# Fitting a minibinder to a histidine kinase surface

The chemical problem at this site is to cover greasy side chains while accommodating the charged and polar groups beside them. The target, a histidine kinase sequence from Chloroflexota, presents methionine, leucine and phenylalanine among carboxylates and hydroxyls on a mostly helical surface. The binder is a 71-residue helical miniprotein. Nothing here is measured in a lab: structures and outcomes alike are computed predictions.

Target sequence: MPNIDQATFDNLKQMSGEDFINELIDTCLEDAPKLVMELRAALAAQDSDSFRRAAHSLKSNAATFGALGVAELAKELETLGRENRLTDAGNRLTVLDEAVKSACSELRGLKS

Starting binder: DEEDEEDDEREKRLSLFFKVLNFLKLYVRRKREKGKRGFNEEKVREMIKRASPYLGDDELADYFEEVIFNQ

Each round mutates the working design, meaning the best binder so far, and is compared with it. Mutations always refer to the binder.

## The hydrophobic center

Round 1 combines K19L, L24H and Y27F in helix 1. Binder K19 contacts target A63 and T64, binder L24 grazes target F20 and L24, and Y27 lies against that same pair while hydrogen-bonding to target E23. The variant is predicted to bind far less strongly than the working design. No reliable pose emerges, so the cause is unclear, though histidine may be too polar for this patch.

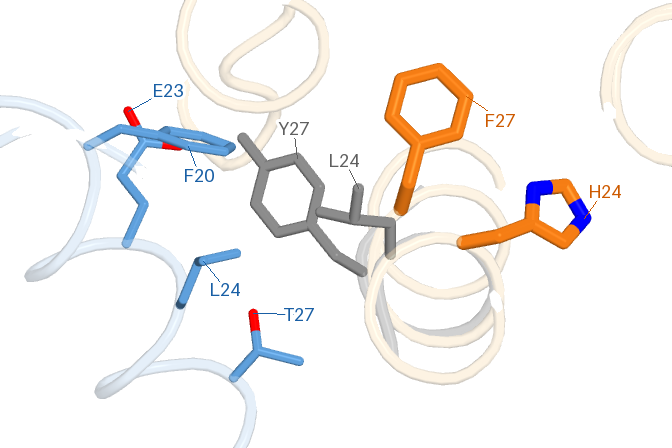
Y27F and L24H overlaid on the earlier pose near target F20, E23, L24 and T27, with old side chains gray, new ones orange and target residues blue. The close-ups each come from a single predicted structure, whose polar contacts are dashed; the text counts only contacts that most of the models share.

Round 2 tries F23M, V44I and M47V. Binder F23 nestles among target L24, T27, C28, N61 and F65; V44 touches target F20; M47 spans target M15, S16, F20 and L24. The predicted direction for binding is downward. I44 keeps its partner, but M23 trades target L24 and C28 for T64, and V47 reaches only S16. Thinner hydrophobic coverage is the likely cost.

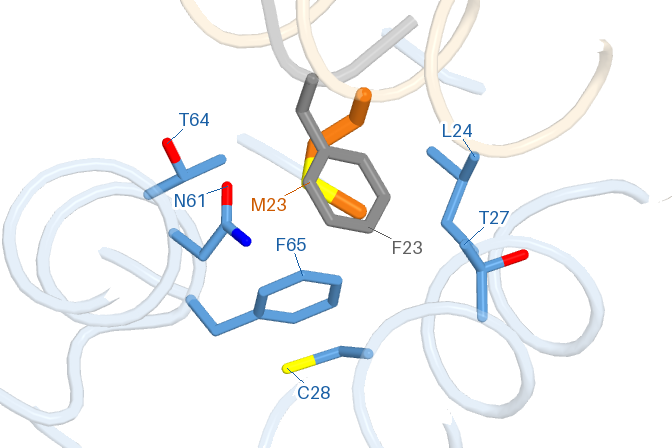
F23M among target L24, T27, C28, N61, T64 and F65.

Round 3 introduces L24V, N40S and K43F. All three original residues touch target F20, binder L24 only faintly; N40 also hydrogen-bonds to target E23, and K43 forms a salt bridge with target D19. The modelled interaction suffers badly, with no dependable pose. Phenylalanine cannot pair with a carboxylate, which may contribute.

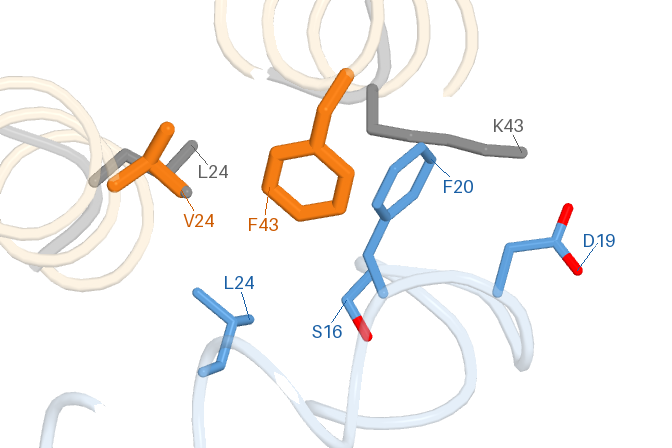
K43F and L24V near target S16, D19, F20 and L24.

Round 4 pairs K19R with N40M. Binder K19 rests on target A63 and has a backbone hydrogen bond with T64, while N40 meets target F20 and E23. Predicted affinity is about flat, and the working design stays. R19 keeps the lysine's contacts and adds packing against T64, whereas M40 makes no lasting contact. Either the asparagine's contacts matter little or gains elsewhere offset their loss.

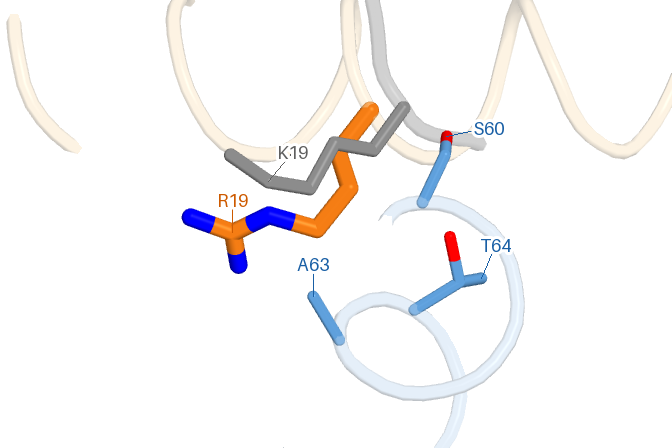
K19R beside target S60, A63 and T64.

## The acidic edge and the neighboring nonpolar patch

Round 5 makes L26K, R30V and K34R. Binder L26 lies against target T27 and D31, while binder R30 and K34 form salt bridges with target D31 and E30, respectively. The calculations indicate that these mutations disfavor complex formation. R34 keeps its bridge and K26 takes over the one to D31, but V30 hardly reaches the target. A relocated charge pair may be a poor substitute for the original arrangement.

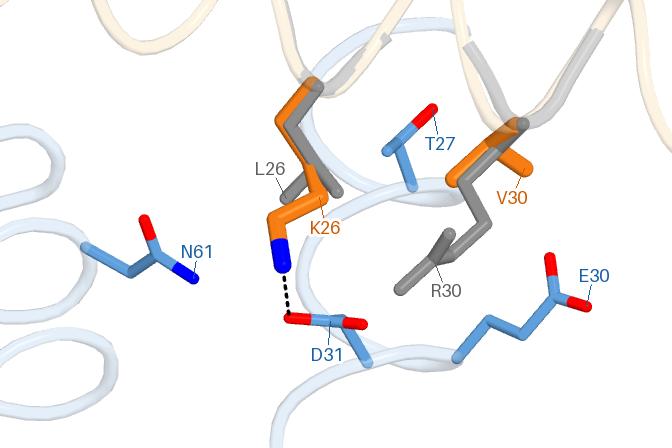
L26K and R30V near target T27, E30, D31 and N61.

Round 6 tests V20Q and V44S. Binder V20 sits against target L12 and M15, and V44 against target F20. Should the binder carry both mutations, its affinity is expected to fall sharply. The variant cannot be placed with confidence, plausibly because polar groups give up water here without finding hydrogen-bond partners.

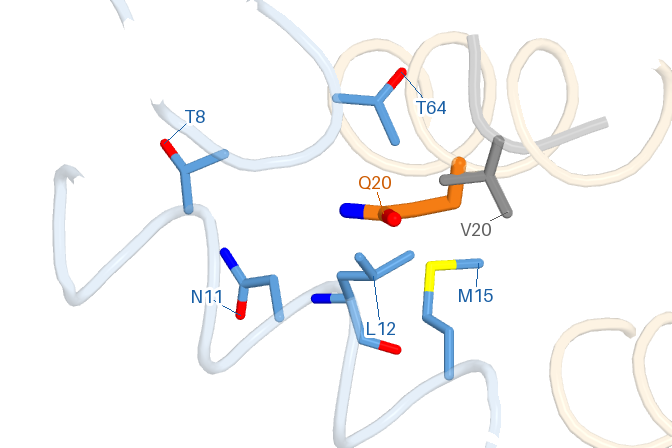
V20Q near target T8, N11, L12, M15 and T64.

Round 7 joins K19L to M47W. Binder K19 contacts target A63 and T64, and M47 covers target M15, S16, F20 and L24. This variant is computed to bind much more weakly than the working design. L19 preserves the lysine's contacts, but W47 retains only M15. The rigid indole probably fits poorly where methionine can bend, although K19L may share the cost.

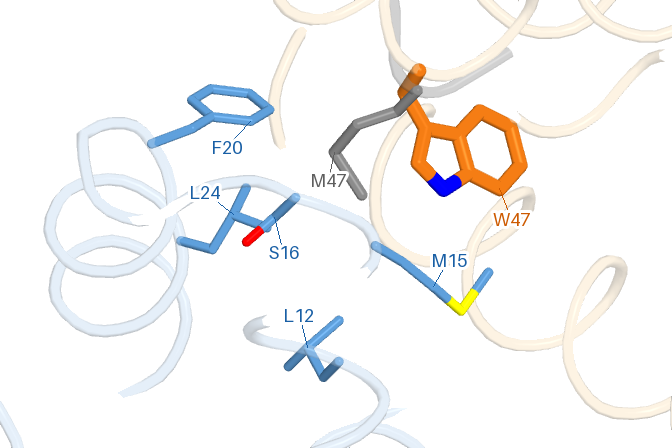
M47W beside target L12, M15, S16, F20 and L24.

Round 8 combines K19A and Y27W. Binder K19 leans on target A63, and Y27 contacts target F20, E23 and L24. Predicted binding moves steeply downward. A19 loses A63, and W27 leaves E23 to hydrogen-bond with target T27. Binder F23 also loses target C28, suggesting that the larger ring may disturb neighboring packing.

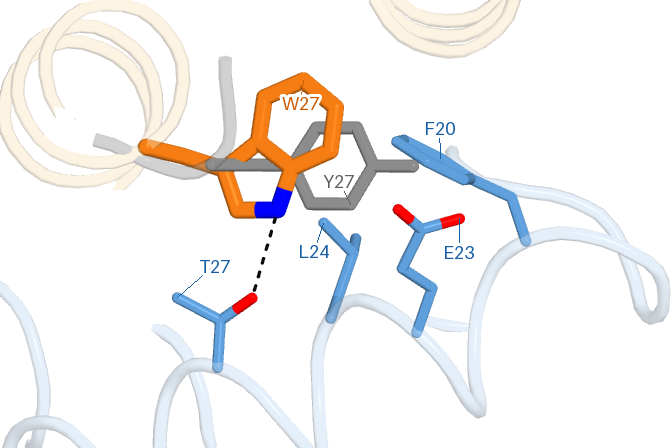
Y27W among target F20, E23, L24 and T27.

Round 9 brings F23W and L24F. Binder F23 occupies the site lined by target L24, T27, C28, N61 and F65, while binder L24 only brushes the target. The predicted interaction suffers heavily, and no trustworthy pose results. Two enlarged neighbors may overcrowd the interface.

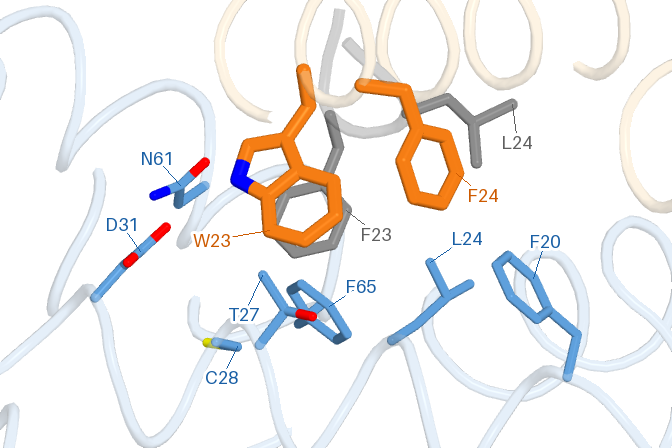
F23W and L24F near target F20, L24, T27, C28, N61 and F65.

Round 10 pairs Y27F with R50N. Binder Y27 hydrogen-bonds to target E23 beside F20 and L24, and R50 lies along target M15, bonding to its backbone. Predicted affinity is up, and both mutations enter the working design. F27 keeps the ring's packing and adds target T27, binder V20 and F23 gain target T64, and N50 has no steady partner. The tyrosine hydroxyl appears dispensable, and its removal may let the helix settle differently, but either mutation could supply the gain.

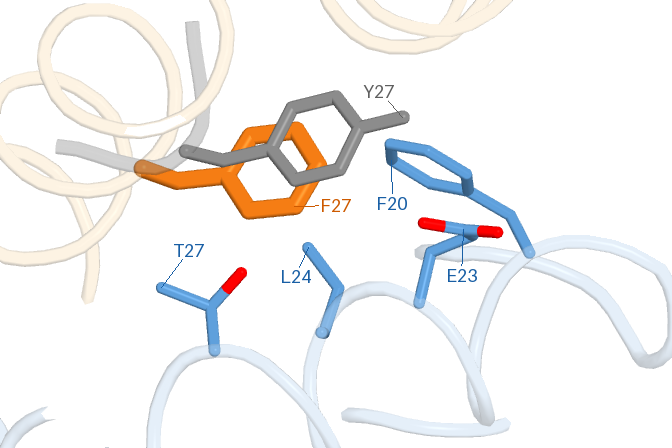
Y27F among target F20, E23, L24 and T27.

Round 11 tries V20N and F23S. Binder V20 now touches target M15 and T64, and F23 spans target L24, T27, C28, N61, T64 and F65. By calculation, the pair strongly disfavors complex formation. There is no reliable pose to inspect, but serine would probably leave most of the ring's space empty.

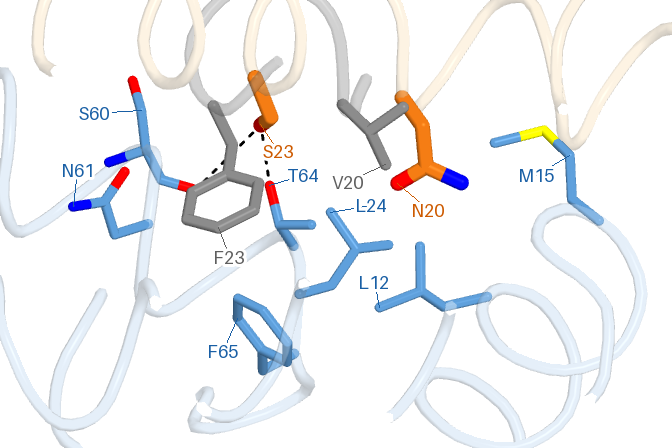
F23S and V20N near target L12, M15, L24, N61, T64 and F65.

## Helix 2 against the target's loop

Round 12 makes N40V and M47L. Binder N40 touches F20 in the target's loop, and M47 touches target M15, S16 and F20. With these mutations, affinity is expected to drop steeply. No convincing pose is found. Altering two neighbors of F20 together may loosen the packing around it.

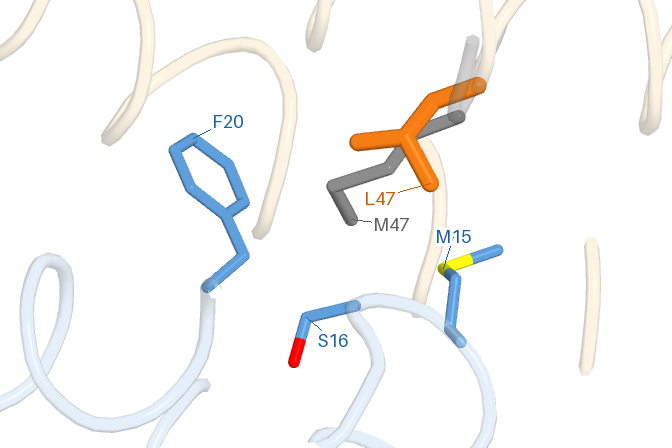
M47L beside target M15, S16 and F20.

Round 13 combines V20T, V44T and M47L. Binder V20 meets target M15 and T64, V44 meets target F20, and M47 covers target M15, S16 and F20. The variant is predicted to bind far less tightly than the working design, and its placement is uncertain. As in round 6, position 44 brings a hydroxyl toward an aromatic ring, a possible penalty that this combination cannot isolate.

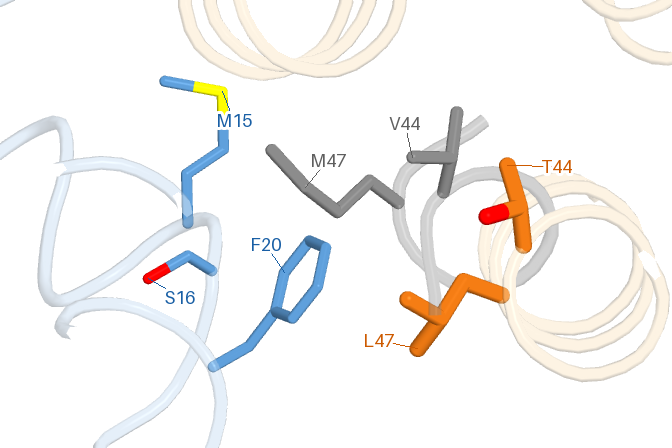
M47L and V44T overlaid on the earlier pose beside target M15, S16 and F20.

## The polar rim and adjoining packing

Round 14 introduces N22D, N40V and F64W. Binder N22 skims target H56 and S60, N40 touches target F20, and F64 in helix 3 has no regular target contact. The computed direction for binding is downward. Yet D22 hydrogen-bonds to H56 and S60, V40 still touches F20, and W64 stays off the interface. These contacts do not explain the decline.

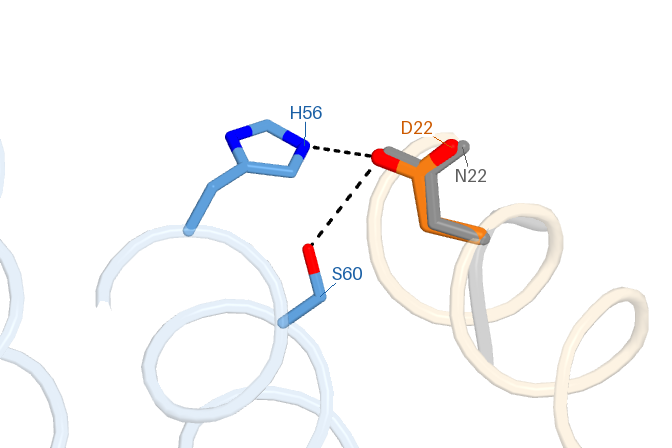
N22D beside target H56 and S60.

Round 15 tests F17E and L26K. Binder F17 rests on target M15, and L26 on target D31. The modelled interaction suffers. E17 remains against M15, while K26 leaves D31 and hydrogen-bonds to target N61. A carboxylate against methionine is probably unfavorable, and L26K, also present in round 5, may add to the cost.

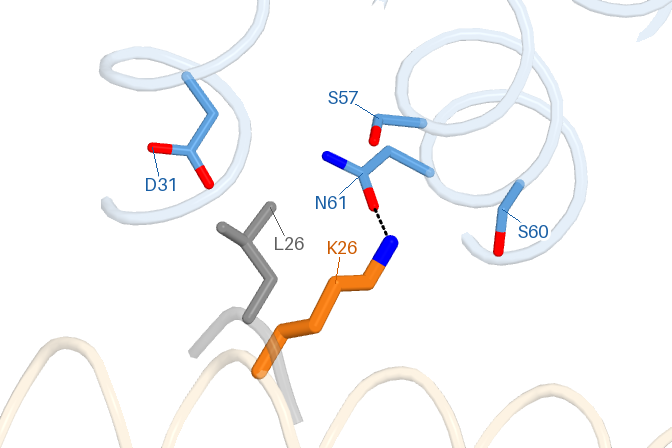
L26K near target D31, S57, S60 and N61.

Round 16 brings F27W, K34E and M47F. Binder F27 contacts target F20, E23, L24 and T27; binder K34 pairs with target E30; M47 covers target M15, S16 and F20. Predicted affinity is sharply down, with no credible pose. Repulsion between the new glutamate and E30 is plausible, as is crowding by the bulkier side chains.

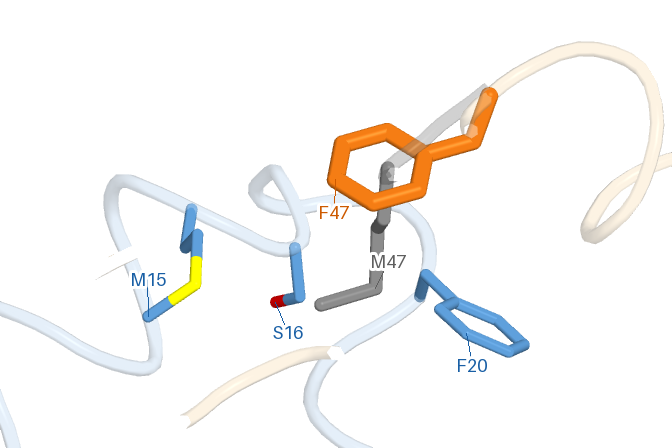
M47F overlaid on the earlier pose beside target M15, S16 and F20.

Round 17 combines K19H, V20T and M47L. Binder K19 now only grazes target T64, V20 touches target M15 and T64, and M47 touches target M15, S16 and F20. The calculations indicate that this set favors complex formation, and all three mutations join the working design. H19 lies against target K59, S60 and A63 and hydrogen-bonds to S60. Both H19 and T20 make backbone hydrogen bonds with T64, while L47 keeps M15 and S16.

V20T and M47L also appear in round 13, so the contrast lies in adding H19, retaining V44, or both. The histidine ring plausibly suits this rim because it offers a packing surface and a polar partner together.

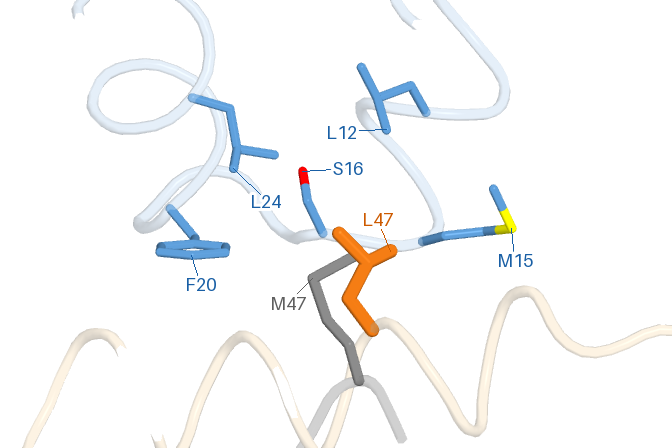
M47L near target L12, M15, S16, F20 and L24.

Round 18 makes R30I, K34R and K43D. Binder R30, K34 and K43 form salt bridges with target D31, E30 and D19, respectively, although R30 also lies near the target's own positive K34. Should the binder carry this set, its predicted affinity falls a long way. No dependable pose remains. The likely reason is electrostatic: isoleucine removes one bridge, and aspartate turns another into a repulsion.

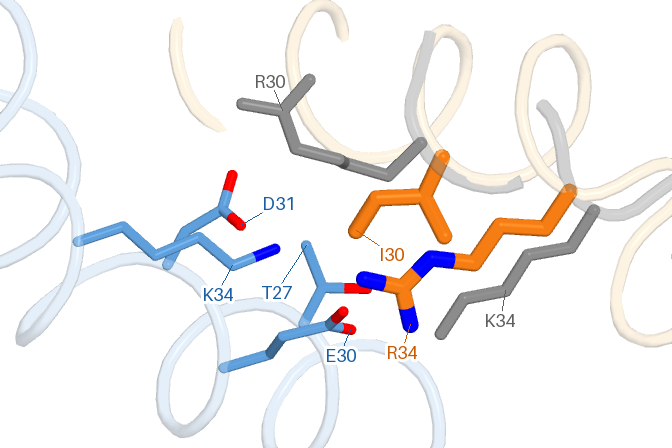
R30I and K34R overlaid on the earlier pose near target T27, E30, D31 and K34.

## The whole interface

The best design overall comes from round 17 and carries K19H, V20T, Y27F, M47L and R50N. It is predicted to bind better than the start, with a confidently modelled interface.

Final binder: DEEDEEDDEREKRLSLFFHTLNFLKLFVRRKREKGKRGFNEEKVRELIKNASPYLGDDELADYFEEVIFNQ

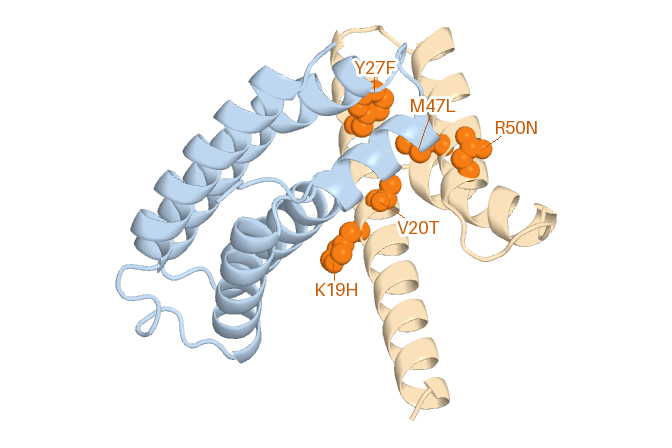
The final complex, with the target pale blue, the binder pale orange and side chains that differ from the start as orange spheres.

Because every round changes several residues, preferences at single positions remain inferences. At the center, the predictions favor phenylalanine at binder positions 23 and 27, covering target L24 and its neighbors. On helix 2 they favor valine at 44 against target F20, and methionine or, in a suitable background, leucine at 47 against target M15 and S16.

Around that center, they favor matched polar groups. Binder histidine 19, threonine 20 and asparagine 22 suit the rim formed by target H56, S60 and T64. Positive side chains at binder positions 30, 34 and 43 complement target D31, E30 and D19.

The predictions argue against tryptophan at binder positions 23, 27 or 47, losing the ring at 23, hydroxyls at 44, lysine at 26, and removing or reversing the charges that face the acidic residues. Binder L24 also seems best retained despite its faint contact, since every variant that changes it lacks a reliable pose. As modelled, this target prefers closely fitted hydrophobic side chains, bordered by hydrogen bonds on the polar rim and positive charges along the acidic edge.